# Nanobody mutations against a Paenibacillus phosphotransferase

The target is a phosphotransferase from Paenibacillus.

Target sequence: MNIQNLPIEIKEHIGKVQKITFPKQGHTSTVAILDTCDQKYIIKKTENDLYNEWLSDEYQVLQYLYHTGLPVPKVYSFHREDTSRWLLMDYIDGISLREFLSKMPDLQSKEKAIFNFR

Starting nanobody, numbered sequentially like the target: EVQLQESGGGLVQAGGSLRLSCAASGSVSNLNVMGWYRQAPGKQREVVAVITRSGSTLYVDSVKGRFTISRDNAKNTVYLQMNSLKPEDTAVYYCNVFKMGADPTAEWGKGTLVTVSS

Predicted complex (target, then binder):
Amino acid sequence: MNIQNLPIEIKEHIGKVQKITFPKQGHTSTVAILDTCDQKYIIKKTENDLYNEWLSDEYQVLQYLYHTGLPVPKVYSFHREDTSRWLLMDYIDGISLREFLSKMPDLQSKEKAIFNFR
Amino acid sequence: EVQLQESGGGLVQAGGSLRLSCAASGSVSNLNVMGWYRQAPGKQREVVAVITRSGSTLYVDSVKGRFTISRDNAKNTVYLQMNSLKPEDTAVYYCNVFKMGADPTAEWGKGTLVTVSS
């Protein structure tokens, strides 16, 4: 993953990317922090059928929780390519997404909940 | 356009079990996420469990290992098997469905009362 390989729909949404940072990576996806002049974003990419399905499920659940009023990160885009999937969402305050979810008062989602919807 | 009917609530002793059902009718194509929420007297409505069409699940920590969400996609029905019930599980349980798309929408049931006596 690099700035040049970002899908055009994502580039059109976020504008010019000034910096890309790769936090500690999990096994199932590539994760990057995108700095733009307006805000930071998280982007996730998956590249196989099983992990593509899990990322699609993560997108669906985050949209659902957002629309039902829980304080979860807003999801901006879910993009499909032939062998890969991309998820664009809010960046949270320099802390990991797992740490953010541990702070939700009415939903006790451990690190597994975001990265393993089963 | 989607109508939801919960059933299976009632009075049960602590340690007992109940199975909730929620059947969706009407415009039932594309029910991406189905879930259960609950509201105890004097408290805010909270998420209990959600399930995607592919079968991925999320549970609030207070019910993990005791409750099981499942769905029958052919019947557009979601279930909540509640085991090892505690008095703090006493609430009105609402089912909820979520349709993905350009204008994502969520629909709520009328609720079914579960009372767990000590």

All structures and binding outcomes here come from computation, and none has been measured.

## Val33→Pro and Tyr59→Asp

The first variant combines Val33→Pro in CDR1 with Tyr59→Asp in CDR2 and is predicted to bind more tightly than the starting nanobody. Pro33 keeps valine's contacts with target Gln60 and Tyr64 and also reaches Val61. Nearby, binder Asn32 gains a hydrogen bond to Gln60, while binder Tyr37 and the Gly35 backbone gain hydrogen bonds to Tyr64, although Tyr37 leaves target Leu70.

Binder position 59 has no lasting contact before or after, so the compact, rigid proline is the likelier cause, but the pair is not separated. Both mutations carry forward.

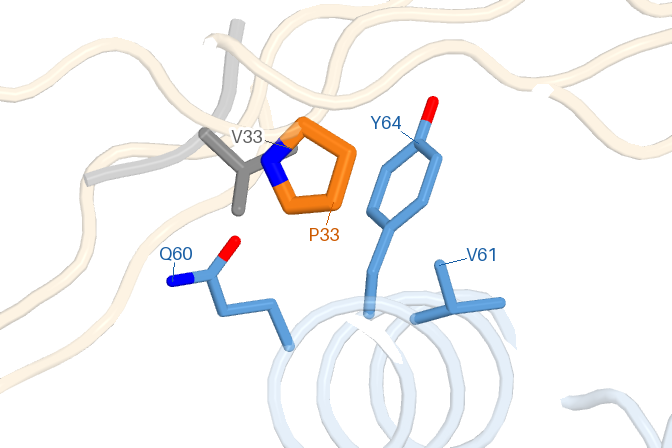
Val33→Pro beside target Gln60, Val61 and Tyr64, with the old side chain in gray, the new one in orange and target residues in blue. Throughout, dashed lines are the polar contacts of just the one model drawn; a bond that most other predictions lack is treated as absent in the text.

## Phe98→Trp and Thr105→Ile

Together, Phe98→Trp and Thr105→Ile in CDR3 are predicted to diminish binding sharply. Phe98 rests against target Gln63, Tyr64 and His67, whereas Thr105 only grazes His67. The variant has no reliable docking arrangement, so its contacts cannot be read. Tryptophan may be too large here, though isoleucine could share the blame. Neither is kept.

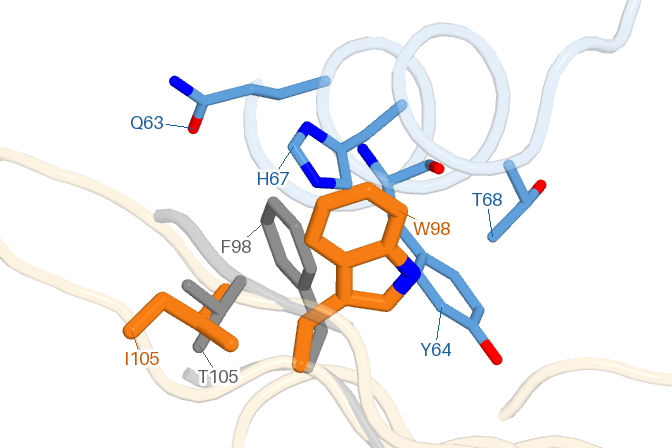
Phe98→Trp and Thr105→Ile laid onto the earlier pose, with target Gln63, Tyr64, His67 and Thr68.

## Arg53→Ser

Arg53→Ser in CDR2 is predicted to be harmful. Arginine has no stable target contact, while serine hydrogen-bonds to target Gln60 through both backbone and side chain. However, the nanobody shifts. Binder Thr52 now touches Gln60, but the Asn32 bond to Gln60, the Tyr37 bond to Tyr64 and the Pro33 contact with Val61 disappear. The local gain apparently fails to pay for the rearrangement, and Arg53 stays.

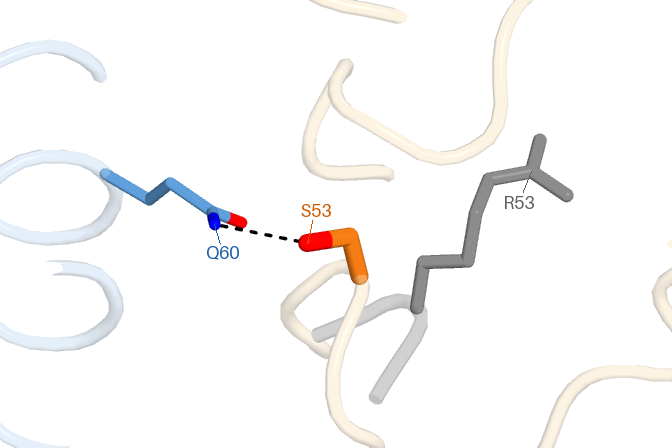
Arg53→Ser next to target Gln60.

## Ser56→Phe and Ala106→Thr

Pairing Ser56→Phe in CDR2 with Ala106→Thr in CDR3 is predicted to boost binding. Binder Ser56 hydrogen-bonds to target Asp57; phenylalanine gives up that bond but lies against both Asp57 and Val61. Ala106 merely brushes target His67 and Thr68, whereas threonine settles against Tyr64 and His67.

Elsewhere, binder Leu58 meets target Arg98 and binder Pro104 meets His67. The possible costs are that Pro33 loses Val61, Tyr37 loses its bond to Thr68, and binder Lys64 approaches the similarly charged Arg98. Both larger side chains plausibly cover more of the target helix, so neither gets sole credit. This becomes the best design so far.

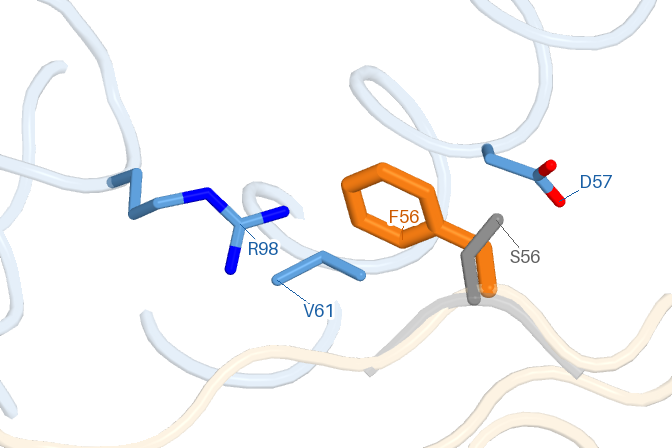
Ser56→Phe with target Asp57, Val61 and Arg98.

## Arg53→Ser alongside Phe56 and Thr106

On this updated background, Arg53→Ser is predicted to bind far more weakly than the best design so far. Serine again bonds to target Gln60, and the nanobody again moves. Binder Tyr37 recovers its bond to Thr68 and Thr52 reaches Gln60, but Asn32 loses its bond to Gln60, and Gly35 and Tyr37 lose theirs to Tyr64. Arginine is retained; it may support the loop or its placement indirectly.

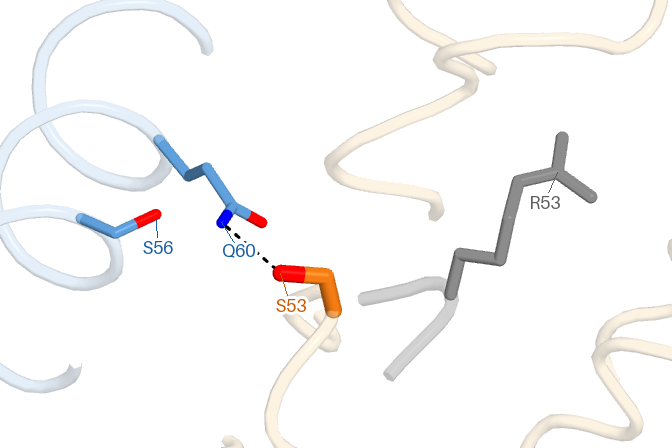
Arg53→Ser near target Ser56 and Gln60.

## Asn96→His

A large loss of binding is predicted for Asn96→His in CDR3. Asn96 sits against target Tyr64 and hydrogen-bonds to it through side chain and backbone. Histidine keeps the packing and a side-chain bond, but the backbone bond is gone and the nanobody docks differently. Hydrogen-bonding ability alone seems insufficient, perhaps because the ring needs more room. The mutation is dropped.

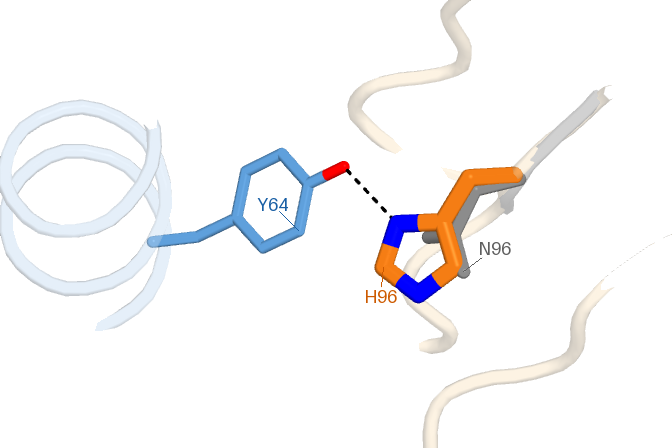
Asn96→His at target Tyr64, with the old binder laid onto the new pose.

## Asn96→Leu

Asn96→Leu is also predicted to be very harmful. Leucine retains the packing and backbone bond to target Tyr64, but its nonpolar side chain cannot hydrogen-bond. Binder Tyr37 loses its own bond to Tyr64 and Met100 leaves Gln60. New contacts, including binder Val60 with target Leu101 and binder Asp61 with target Ser102, do not appear to compensate. Taken with histidine, this suggests that the site needs both small size and polarity, so asparagine remains.

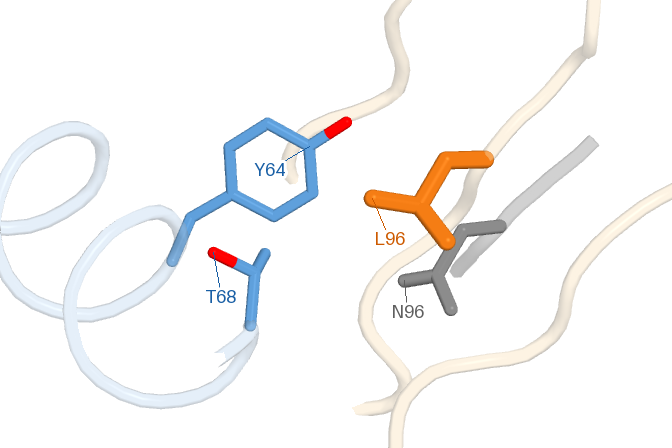
Asn96→Leu beside target Tyr64 and Thr68.

## Val50→Leu

With Val50→Leu in CDR2, the nanobody is predicted to bind much more weakly. Valine nestles against target Val61 and Tyr64, while the leucine variant yields no dependable complex. Both side chains are hydrophobic, so shape is the likely problem: leucine is longer and branches farther from the backbone. Val50 stays.

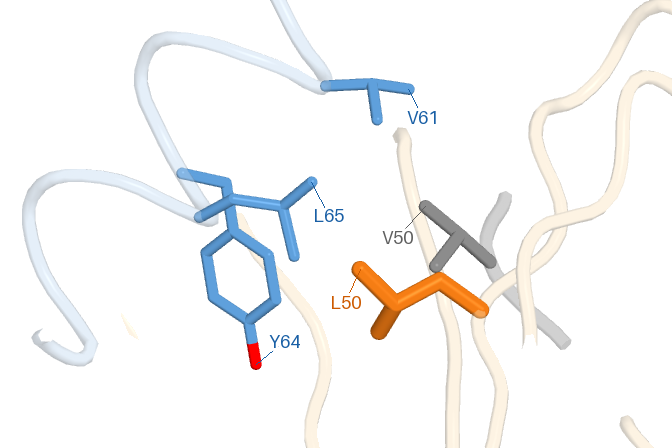
Val50→Leu among target Val61, Tyr64 and Leu65.

## Gly35→Leu and Thr106→Leu

Gly35→Leu in CDR1 plus Thr106→Leu in CDR3 is predicted to diminish binding greatly. The Gly35 backbone bonds to target Tyr64, and Thr106 touches Tyr64 and His67. The variant cannot be placed with confidence. Adding a side chain at the glycine could crowd Tyr64, but so could enlarging the threonine, and both mutations are discarded.

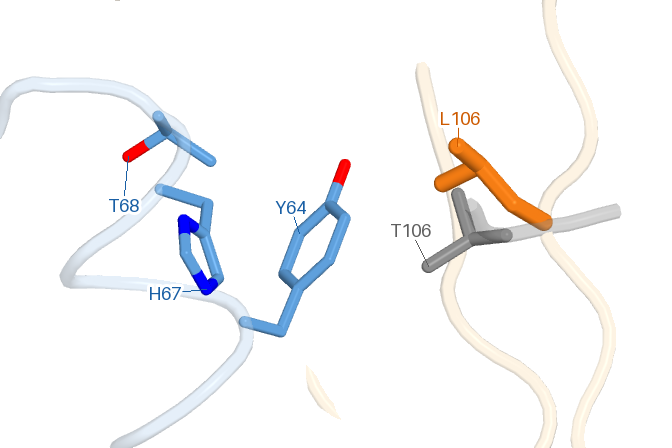
Thr106→Leu with target Tyr64, His67 and Thr68.

## Leu58→Arg and Asn96→Leu

Combining Leu58→Arg in CDR2 with Asn96→Leu is predicted to be severely harmful. Leu58 lies against target Arg98 and Leu101, and Asn96 bonds to Tyr64; no trustworthy pose emerges once they are replaced. An arginine near Arg98 might be repelled, but Asn96→Leu already causes a large predicted loss alone, so little can be concluded about position 58. The pair is set aside.

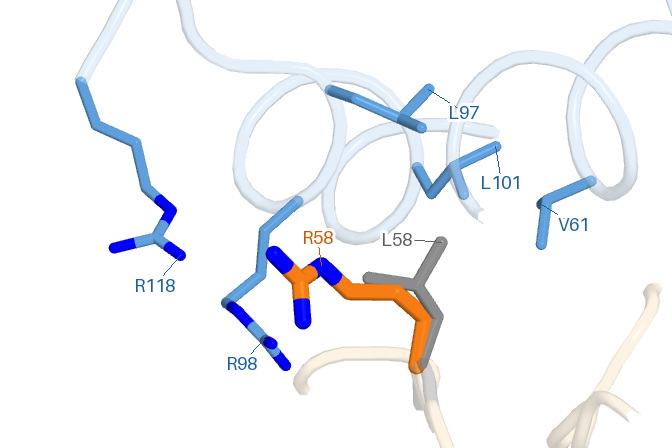
Leu58→Arg laid onto the earlier pose, near target Val61, Arg98 and Leu101.

## Phe56→Lys and Asn96→Leu

The variant carrying Phe56→Lys and Asn96→Leu is predicted to bind far more weakly. The binder's Phe56 covers target Asp57 and Val61, but with both mutations the docking is too uncertain to interpret. Lysine could in principle pair with Asp57 at the expense of the ring's packing. Asn96→Leu obscures any such effect, and neither mutation carries forward.

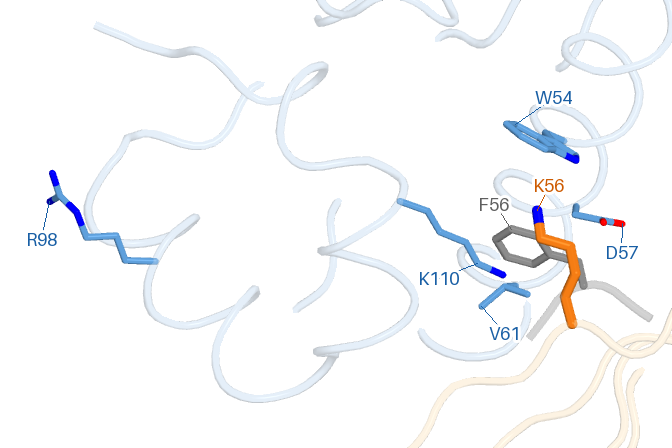
Phe56→Lys near target Trp54, Asp57, Val61 and Arg98.

## Pro33→Glu and Phe56→Tyr

Pro33→Glu with Phe56→Tyr is predicted to diminish binding. Tyrosine preserves phenylalanine's contacts with target Asp57 and Val61. Glutamate still touches target Tyr64 but loses proline's contact with Gln60. Binder Asn32 also loses its bond to Gln60, and Thr52 lets go of Asp57. A flexible, negative side chain near this acidic stretch of helix is the stronger suspect, although the tyrosine is not cleared. Pro33 and Phe56 remain.

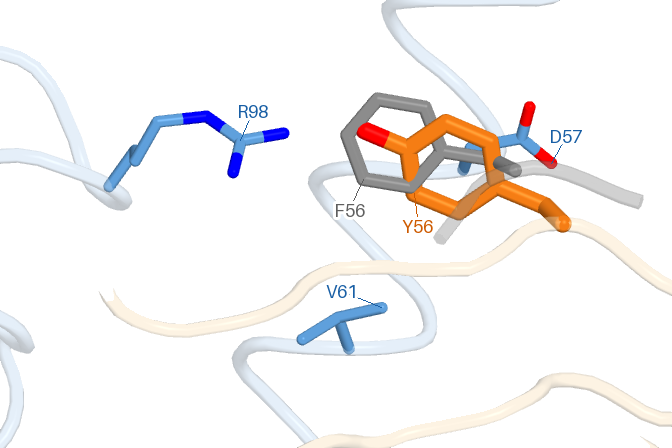
Phe56→Tyr beside target Asp57, Val61 and Arg98.

## Phe98→Leu

On its own, Phe98→Leu in CDR3 is predicted to be helpful. Leucine touches the same target residues as phenylalanine: Gln63, Tyr64 and His67. The nanobody shifts, so that binder Tyr37 bonds to Thr68, Thr52 contacts Gln60 and the Arg53 backbone bonds to Gln60. The bonds from Asn32 to Gln60 and from Gly35 and Tyr37 to Tyr64 are lost.

A smaller hydrophobic side chain may let the helix seat more comfortably. Notably, those same bonds vanish with the second Arg53→Ser variant, so their loss cannot by itself explain either outcome. The Leu98 variant is now the best design so far.

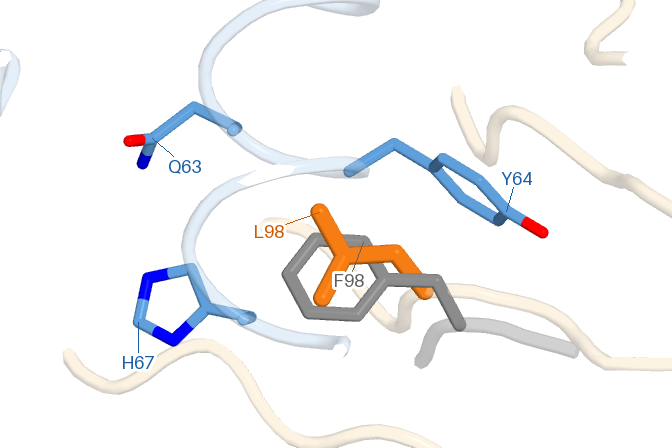
Phe98→Leu against target Gln63, Tyr64 and His67.

## Asn30→Ser and Asp59→Tyr

Asn30→Ser in CDR1 and Asp59→Tyr in CDR2 are together predicted to be harmless, leaving binding about the same. Neither binder position holds a persistent target contact before or after, although the pose moves. Restoring the original tyrosine at no evident cost fits the idea that Pro33 drove the first variant's gain, without proving it. The pair is not adopted.

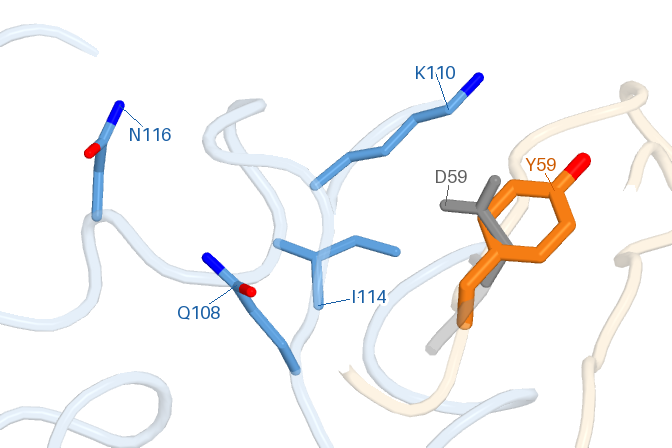
Asp59→Tyr, shown with target Gln108, Lys110, Ile114 and Asn116.

## Asn96→Phe and Leu98→Ile

Much weaker binding is predicted when Asn96→Phe accompanies Leu98→Ile. Both CDR3 residues touch target Tyr64, with Leu98 also meeting Gln63 and His67, and the variant finds no convincing pose. Phenylalanine is bulky and cannot make asparagine's hydrogen bond, consistent with the other losses at position 96. Isoleucine's own effect is unresolved, and both mutations are rejected.

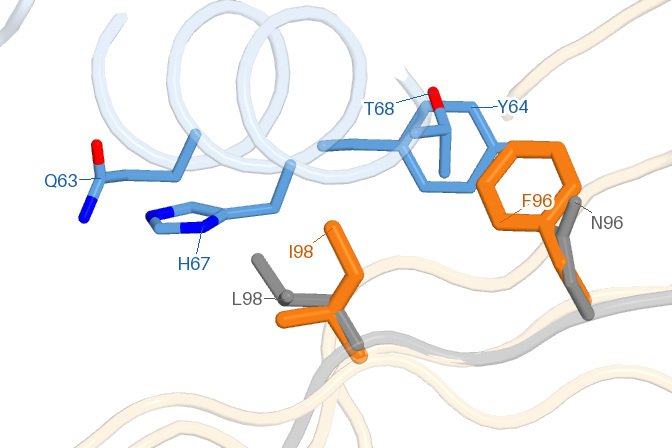
Asn96→Phe and Leu98→Ile laid onto the earlier pose, with target Gln63, Tyr64, His67 and Thr68.

## Pro104→Leu

Pro104→Leu in CDR3 is predicted to diminish binding steeply. Leucine keeps proline's contact with target His67 and adds Gln63, but the nanobody shifts. Binder Asn32 regains its bond to Gln60, and the Gly35 and Asn96 backbones bond to Tyr64. Meanwhile, binder Thr52 and Arg53 leave Gln60, and Ser54 leaves target Glu53. This exchange does not obviously explain so large a loss; proline may be needed to hold the loop's shape. Pro104 is kept.

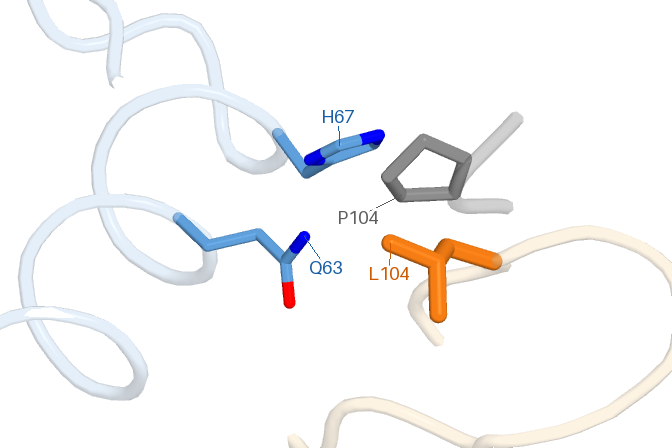
Pro104→Leu next to target Gln63 and His67.

## The resulting design

The best design overall carries Val33→Pro, Ser56→Phe, Tyr59→Asp, Phe98→Leu and Ala106→Thr. It is predicted to bind far more tightly than the starting nanobody, with a confidently modelled interface.

Final sequence: EVQLQESGGGLVQAGGSLRLSCAASGSVSNLNPMGWYRQAPGKQREVVAVITRSGFTLDVDSVKGRFTISRDNAKNTVYLQMNSLKPEDTAVYYCNVLKMGADPTTEWGKGTLVTVSS

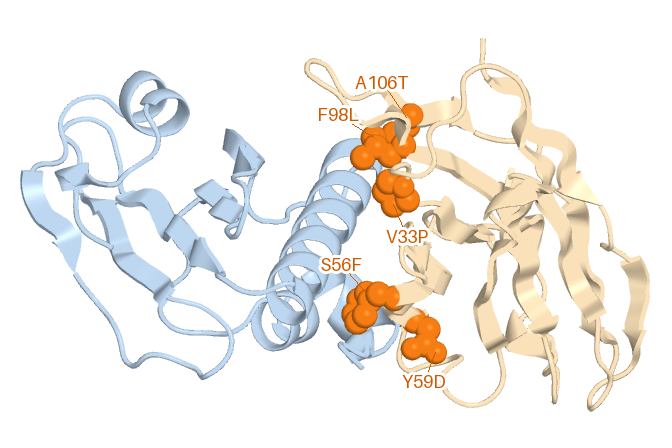
The whole final complex, with the target in pale blue, the binder in pale orange and side chains that differ from the start as orange spheres.

## What this target wants from a binder

The predictions favor a close fit along the target helix from Glu53 to Thr68, centered on Tyr64. Around that tyrosine, they favor compact binder residues: proline at 33, valine at 50, a small, polar asparagine at 96 and leucine over phenylalanine at 98.

Toward one end of the helix, binder Thr52 and Ser54 supply hydroxyls to target Asp57, the Arg53 backbone bonds to Gln60, and Phe56 and Leu58 give hydrophobic cover to Val61. Binder Met100 lies across target Tyr59, Gln60 and Gln63. Toward the other end, binder Pro104 and Thr106 meet His67, framework Tyr37 and Trp108 meet Thr68, and Val47 touches Leu70. Binder positions 30 and 59 look tolerant.

The clearest things to avoid are replacing Asn96 with something larger or nonpolar, lengthening Val50, and trading away Arg53 for serine or Pro104 for leucine. Extra bulk at 35 or 98 and a negative charge at 33 are also suspect, though seen only in paired mutations. Throughout, the predictions favor side chains that suit the available space and preserve loop shape over those that simply add a contact.